# Nanobody substitutions at the interface with ribosomal protein bS16

The target is small ribosomal subunit protein bS16 from Bacteria candidate phyla.

Target sequence: MVKIRLAKVGKKNRPAYRIVAINSQSKRNGRSLDILGHFDPFQKEAGRFAVDKERLNKWIENGAQLSKAVSDLLDGVYKFSPYHGSTKKT

Starting nanobody, numbered sequentially along the chain: QVQLQESGGGLVQPGSSLRLSCAASGFPENVIGMAWVRQAPGKGPEWVSSINYSGINKWYATSVKGRFSISRDNPSKTLYLQMNSLRPEDSAVYYCARDVLLSVDNTREYRGQGTQVTVSS

Backbone model:
């Protein structure tokens, strides 16, 4: 099964992501099948999110499934939180 | 339930412009991305353009990039497609639809009757 998901690439304290098509059942090499775009939550406007929609649509037509994160990015409703762990005030 | 109504098509000469509209009703109040898809006689559907909810992200098929412009007005729940420099190969019925998972939700539940665009010299 092919899945369209975020793949982390940035620095450990400033993550960035590629949007990739990847085989979810075989990860021995860890290589993606295609790189479709990027999401950099620390950039604004044009540098934050881009995807090759034609190639993405082709993968979807061929049965690839979107992760929720990528689906939310496409709709424009993805919420990135840099906050990690719980606090006493939760 | 969900109803989409496309309008604004017509018969025009090459090089002309048209502005398509899509009135949406019956959608849940959740935010969604929208798309324009076109279908010429005897051909399968062809994706034309997409827009996310805020309108910040817009995508275009290579065949229309630079000539077509997608926009939306969320208070009126209306989607638009400005088509400039029209060519005979743009002739098709144009449909609006929900973006994302178009191939999975191929039941056509989220498209209207379409609006005919004919570009003929």
């Amino acid at each position: 099964m092919v899945k369209i998901r975020l793949a982390k690439v940035g620095k450990k304290n400033r993550p960035a992501y590629r949007i990739v098509a990847i085989n979810s059942q075989s990860k021995r090499n860890g290589r993606s099948l295609d790189i479709l775009g990027h999401f950099d939550p620390f950039q604004k406007e044009a540098g934050r999110f881009a995807v090759d929609k034609e190639r993405l649509n082709k993968w979807i037509e061929n049965g690839a499934q979107l992760s929720k994160a990528v689906s939310d990015l496409l709709d424009g409703v993805y919420k990135f939180s840099p906050y990690h762990g719980s606090t006493k005030k939760t | 339930q969900v109803q989409l109504q496309e309008s604004g098509g017509g018969l025009v000469q090459p090089g002309s412009s048209l502005r398509l509209s899509c009135a949406a009703s019956g959608f849940p109040e959740n935010v969604i991305g929208m798309a324009w898809v076109r279908q010429a006689p005897g051909k399968g559907p062809e994706w034309v353009s997409s827009i996310n909810y805020s309108g910040i992200n817009k995508w275009y098929a290579t065949s229309v990039k630079g000539r077509f412009s997608i926009s939306r007005d969320n208070p009126s729940k209306t989607l638009y497609l400005q088509m400039n420099s029209l060519r005979p190969e743009d002739s098709a019925v144009y449909y609006c639809a929900r973006d994302v998972l178009l191939s999975v939700d191929n039941t056509r539940e989220y498209r209207g009757q379409g609006t005919q665009v004919t570009v003929s010299s």

All structures and changes in binding described here come from computation, and none has been measured.

## CDR2 and its neighbouring loops

The first design pairs Y53R in CDR2 with D99R in CDR3 and is predicted to diminish binding sharply. In the starting complex, binder Y53 shares a backbone-to-backbone hydrogen bond with target D75, and binder D99 forms a salt bridge with target K53. The variant has no reliable pose. Placing arginine opposite that lysine plausibly turns attraction into repulsion, although the two substitutions cannot be judged separately.

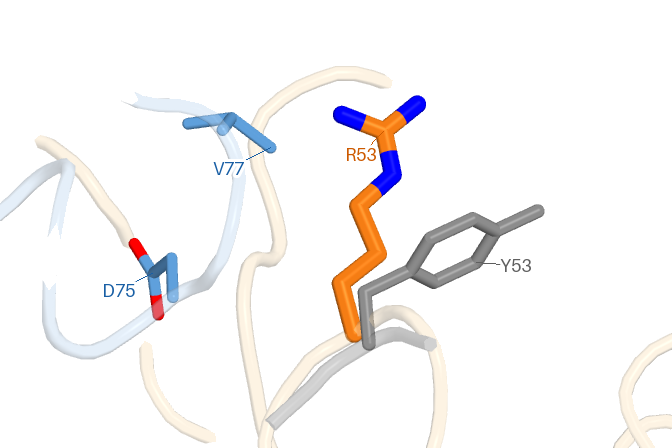
Y53R overlaid on the earlier pose near target D75 and V77, with the old side chain gray, the new one orange and target residues blue. In every panel, a dashed line is a polar contact in that particular model; some don't hold up in repeat predictions, and the text doesn't count them.

S50Y, in CDR2, is predicted to destabilize the complex severely. The serine only grazes target K53, and with tyrosine the nanobody cannot be placed confidently. There may be too little room here for an aromatic ring.

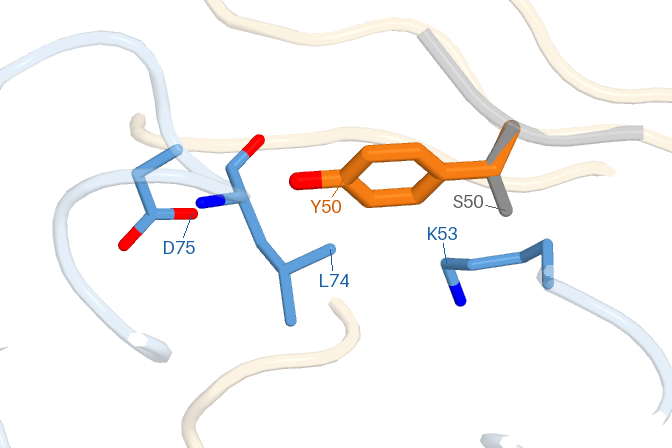
S50Y overlaid on the earlier pose, with target K53, L74 and D75.

A large loss also follows N52H in CDR2, which is predicted to diminish binding. The asparagine lies lightly against target L74, D75 and G76. The variant's pose is uncertain, but a bulkier, rigid ring may fit poorly against this stretch.

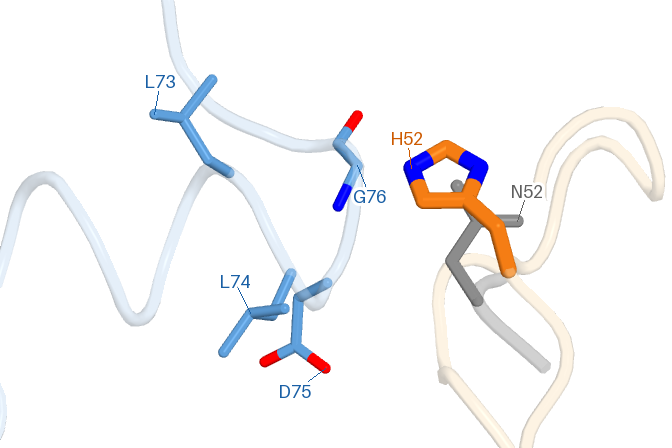
N52H beside target L73, L74, D75 and G76.

W59Y keeps an aromatic residue in CDR2 and is predicted to destabilize the complex greatly. The tryptophan rests against target F49, V51, K53 and L74 and hydrogen-bonds to the V51 backbone. Tyrosine yields no dependable pose, suggesting that its single ring cannot cover the same largely hydrophobic patch.

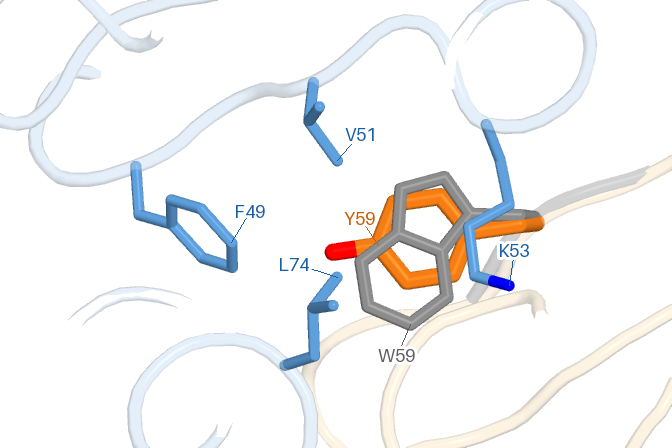
W59Y overlaid on the earlier pose, with target F49, V51, K53 and L74.

In CDR3, R98Y is predicted to diminish binding steeply, and it leaves the pose unresolved. The arginine makes only marginal contact with target D75, which does not explain so large an effect. Loss of positive charge near that aspartate may contribute.

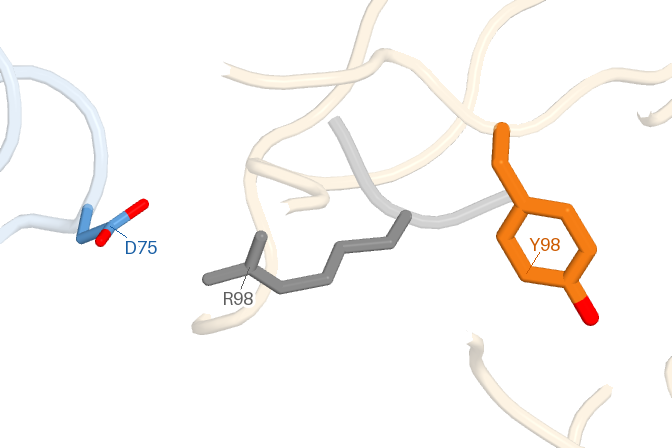
R98Y beside target D75.

Together, G33H in CDR1 and S103N in CDR3 are predicted to destabilize the complex. The binder's G33 backbone hydrogen-bonds to target D75, and its S103 sits against target I60. Neither contact can be followed in the poorly defined variant. Histidine may crowd the approach to D75, but either substitution could be responsible.

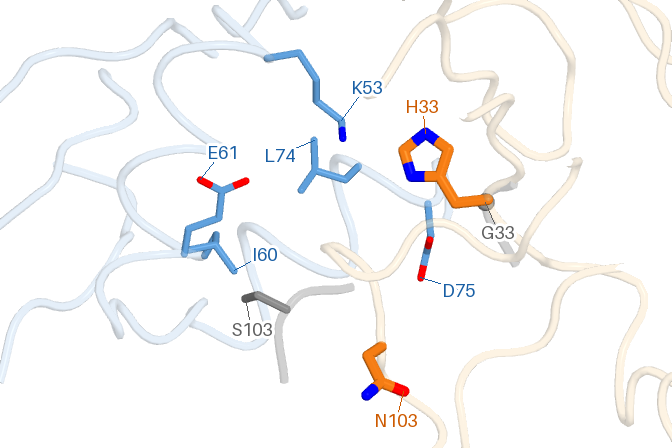
G33H and S103N with target K53, I60, E61, L74 and D75.

W59M is predicted to diminish binding drastically, and no convincing pose emerges. Methionine is hydrophobic, but it offers neither the broad face that tryptophan presents to the patch around target F49 nor a hydrogen-bond donor for target V51.

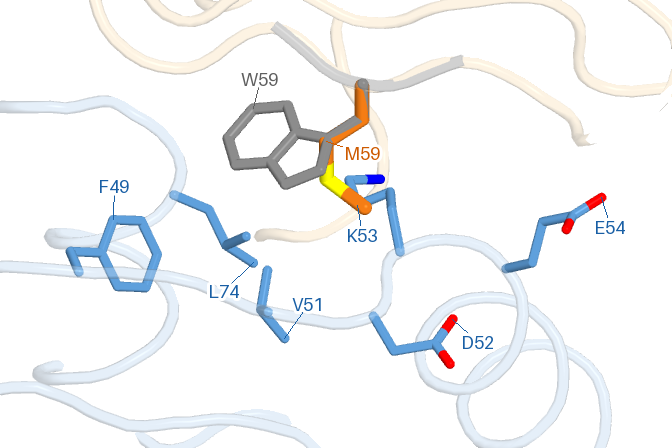
W59M overlaid on the earlier pose, with target F49, V51, D52, K53, E54 and L74.

The design carrying N52F and D99F is predicted to destabilize the complex severely. It removes the carboxylate that pairs with target K53 and adds bulk where the asparagine skims target L74, D75 and G76. Either could account for the lack of a settled pose. The starting nanobody remains the incumbent.

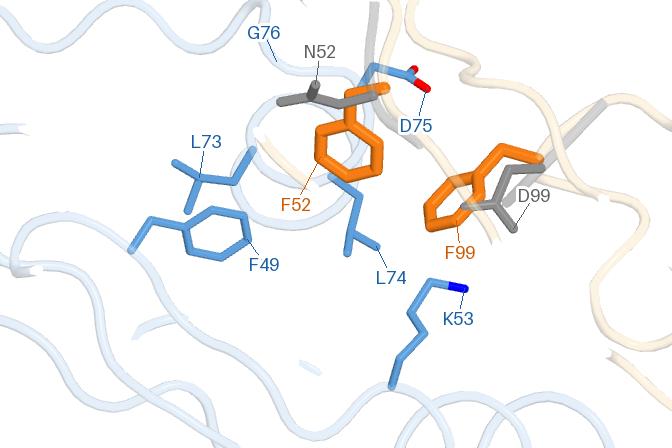
N52F and D99F overlaid on the earlier pose, with target F49, K53 and L73 to G76.

## The surface around target D75

V100R, in CDR3, is predicted to boost binding. Valine makes a nonpolar contact with target L74, whereas arginine hydrogen-bonds to target S71 and forms a salt bridge with target D75. Its length and positive tip appear well suited to these two polar residues, about one helical turn apart. This design becomes the incumbent.

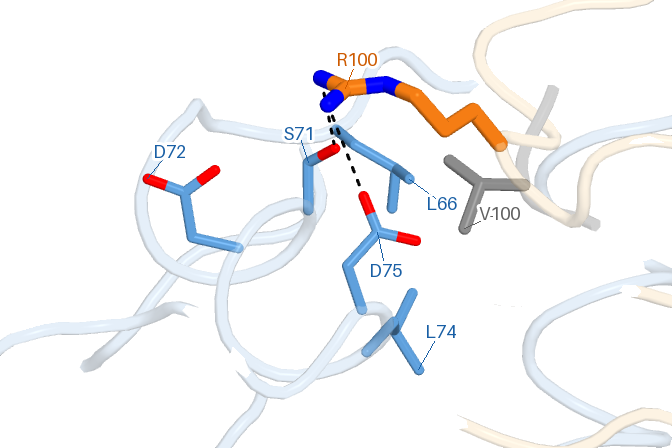
V100R with target L66, S71, D72, L74 and D75.

On that background, Y53L in CDR2 is predicted to stabilize the complex. The incumbent's Y53 only brushes target D75, and with leucine the backbone-to-backbone hydrogen bond returns. Binder I32 also settles against D75, while contacts are lost between binder V31 and target V77 and between binder W47 and target N57. Tyrosine makes the same bond in the starting design, so leucine probably helps through loop positioning. Y53L is carried forward with V100R.

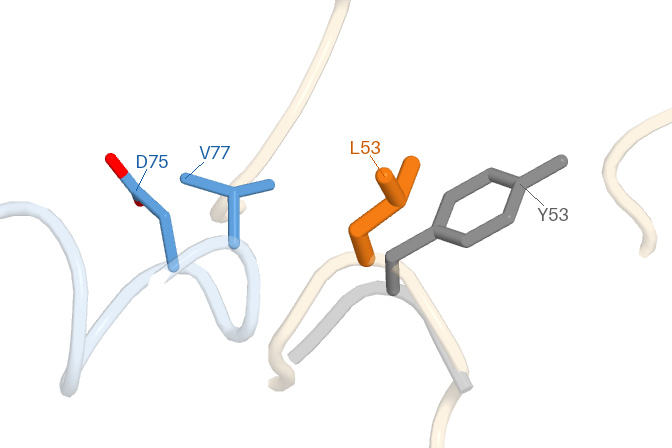
Y53L beside target D75 and V77.

## CDR2 and the patch around target F49 and V51

Applied to this incumbent, W59M is again predicted to diminish binding sharply. Binder W59 no longer shows its hydrogen bond here but still covers target F49, V51, K53 and L74. Methionine gives no trustworthy pose, which points to the importance of the ring's packing.

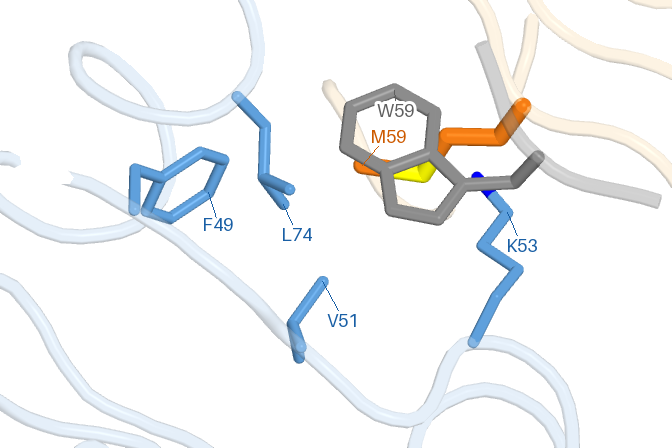
W59M with target F49, V51, K53 and L74.

Combining the reversion L53Y with W59Q is predicted to destabilize the complex greatly. The pose is too uncertain to show whether binder residue 53 keeps its backbone bond to target D75. Since earlier incumbents accommodate Y53, the likelier main cause is polar glutamine replacing tryptophan over a hydrophobic surface.

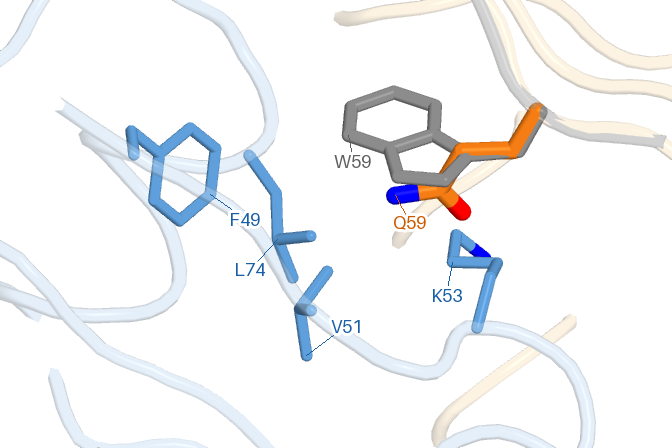
W59Q overlaid on the earlier pose, with target F49, V51, K53 and L74.

W59D is predicted to diminish binding severely, leaving no well-defined complex. Although target K53 is nearby, a short carboxylate would give up most of the packing and be costly to bury against target F49, V51 and L74.

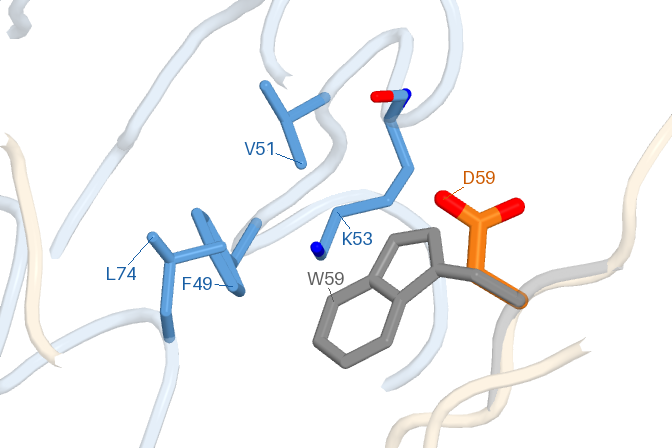
W59D overlaid on the earlier pose, with target F49, V51, K53 and L74.

S50E and W59Y together are predicted to destabilize the complex drastically. Glutamate could in principle pair with target K53, which the serine scarcely reaches, but no reliable pose supports this. W59Y alone is very damaging in the starting design, so the contribution of S50E is unknown.

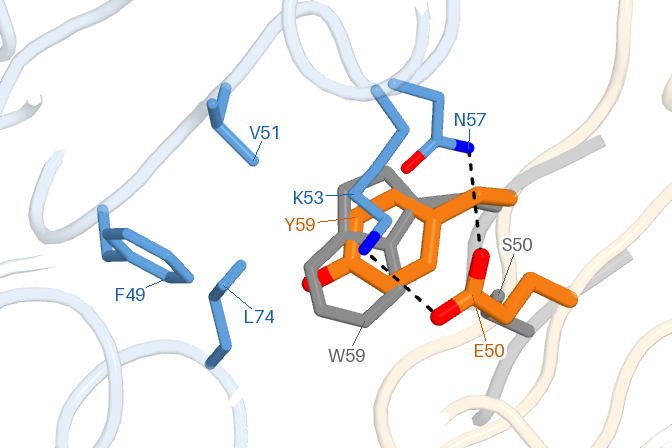
W59Y and S50E with target F49, V51, K53, N57 and L74.

The pairing of N52Y with W59A is predicted to diminish binding steeply, and its placement is unresolved. Binder N52 lies against target D75 in the incumbent, so tyrosine may crowd that contact, while alanine removes the whole ring that covers the F49 patch. Their effects cannot be separated.

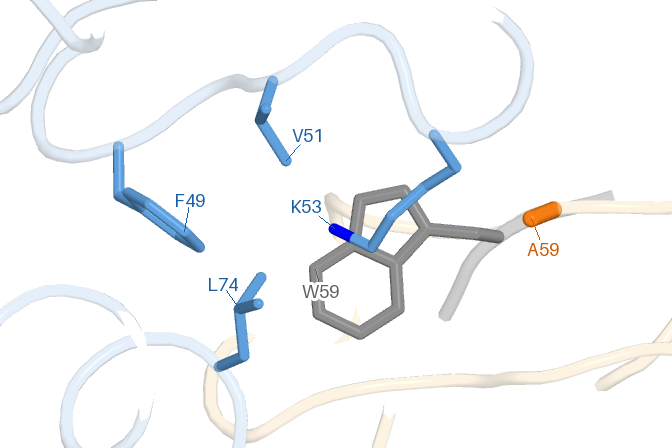
W59A with target F49, V51, K53 and L74.

W59R is predicted to destabilize the complex severely, with no credible pose. Arginine is large, but it would bring charge onto the nonpolar surface that tryptophan covers, next to the like-charged target K53. Size alone seems insufficient, and the incumbent keeps W59.

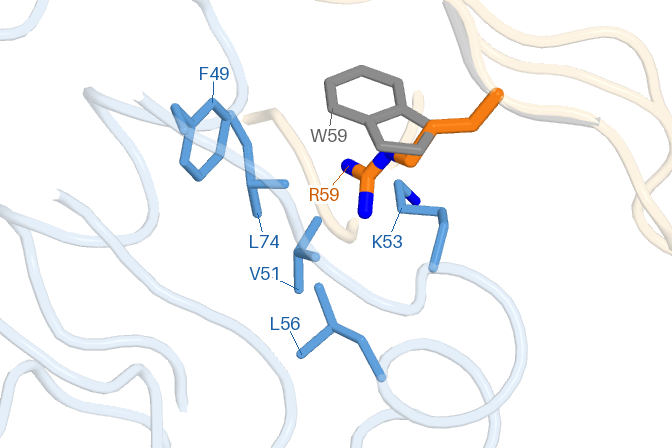
W59R overlaid on the earlier pose, with target F49, V51, K53, L56 and L74.

## CDR1 and CDR3 along the helix bearing target D75

Two CDR1 substitutions, V31K and G33A, are jointly predicted to boost binding. The incumbent's V31 has no persistent target contact, whereas lysine lightly touches target D75 and V77. Alanine preserves glycine's backbone hydrogen bond to D75. Elsewhere, binder W47 regains its contact with target N57, and binder N52 loses its packing against target D75. Added positive charge near the aspartate or a less flexible loop could explain the gain, but neither substitution is isolated. Both enter the incumbent.

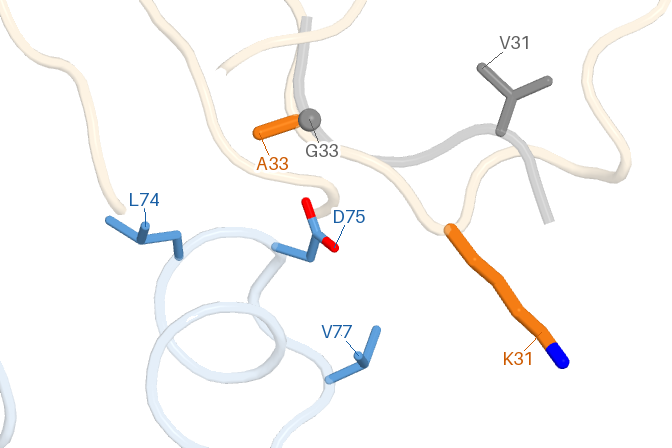
G33A and V31K with target L74, D75 and V77.

I32V in CDR1 with R100G in CDR3 is predicted to diminish binding. Binder residue 32 only grazes target D75, whether isoleucine or valine. The incumbent's R100 lies along target I60, L66 and L74 while bonding to S71 and D75, and glycine holds none of these contacts. Binder R98 gains a salt bridge to target D75 and binder L102 meets target N57, but binder N57 leaves target F49. The new contacts apparently fail to make up for the missing arginine, and the incumbent is retained.

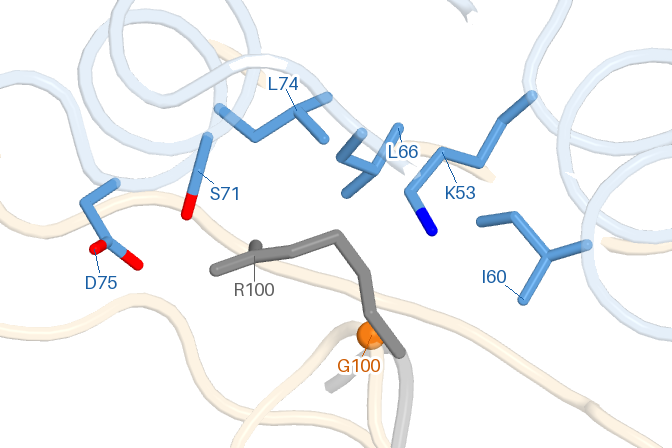
R100G with target K53, I60, L66, S71, L74 and D75.

## The interface as a whole

The best design overall carries V31K, G33A, Y53L and V100R. It has a confidently modelled interface and is predicted to boost binding greatly over the starting nanobody.

Final sequence: QVQLQESGGGLVQPGSSLRLSCAASGFPENKIAMAWVRQAPGKGPEWVSSINLSGINKWYATSVKGRFSISRDNPSKTLYLQMNSLRPEDSAVYYCARDRLLSVDNTREYRGQGTQVTVSS

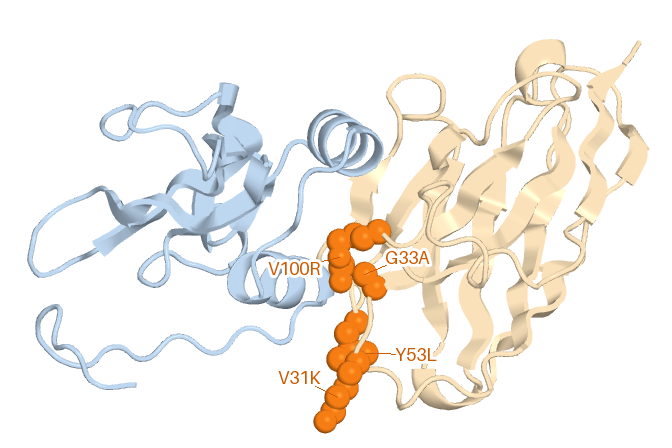
The final complex, with the target pale blue, the binder pale orange and side chains that differ from the start as orange spheres.

The predictions favor tryptophan at binder position 59, spread over target F49, V51, K53 and L74, and arginine at 100, whose stem meets nonpolar target residues while its tip engages S71 and D75. Target D75 also takes backbone hydrogen bonds from binder positions 33 and 53, where a small residue and leucine, respectively, are favored. Lysine at 31 is supported only in combination with alanine at 33.

Aspartate at binder position 99 supplies the counter-charge to target K53 and appears worth keeping, although it is replaced only in double substitutions. The remaining contacts are modelled but untested by substitution: binder W47 against target K53, E54 and N57, binder T62 hydrogen-bonded to target E54, and binder I56 and N57 against target E45 and F49, respectively.

The predictions disfavor every replacement tried for W59, rings at binder positions 50 and 52, and tyrosine in place of R98. With less certainty, because the evidence comes from paired substitutions, they also disfavor a bulky residue at 33 and loss of the charged side chains at 99 and 100.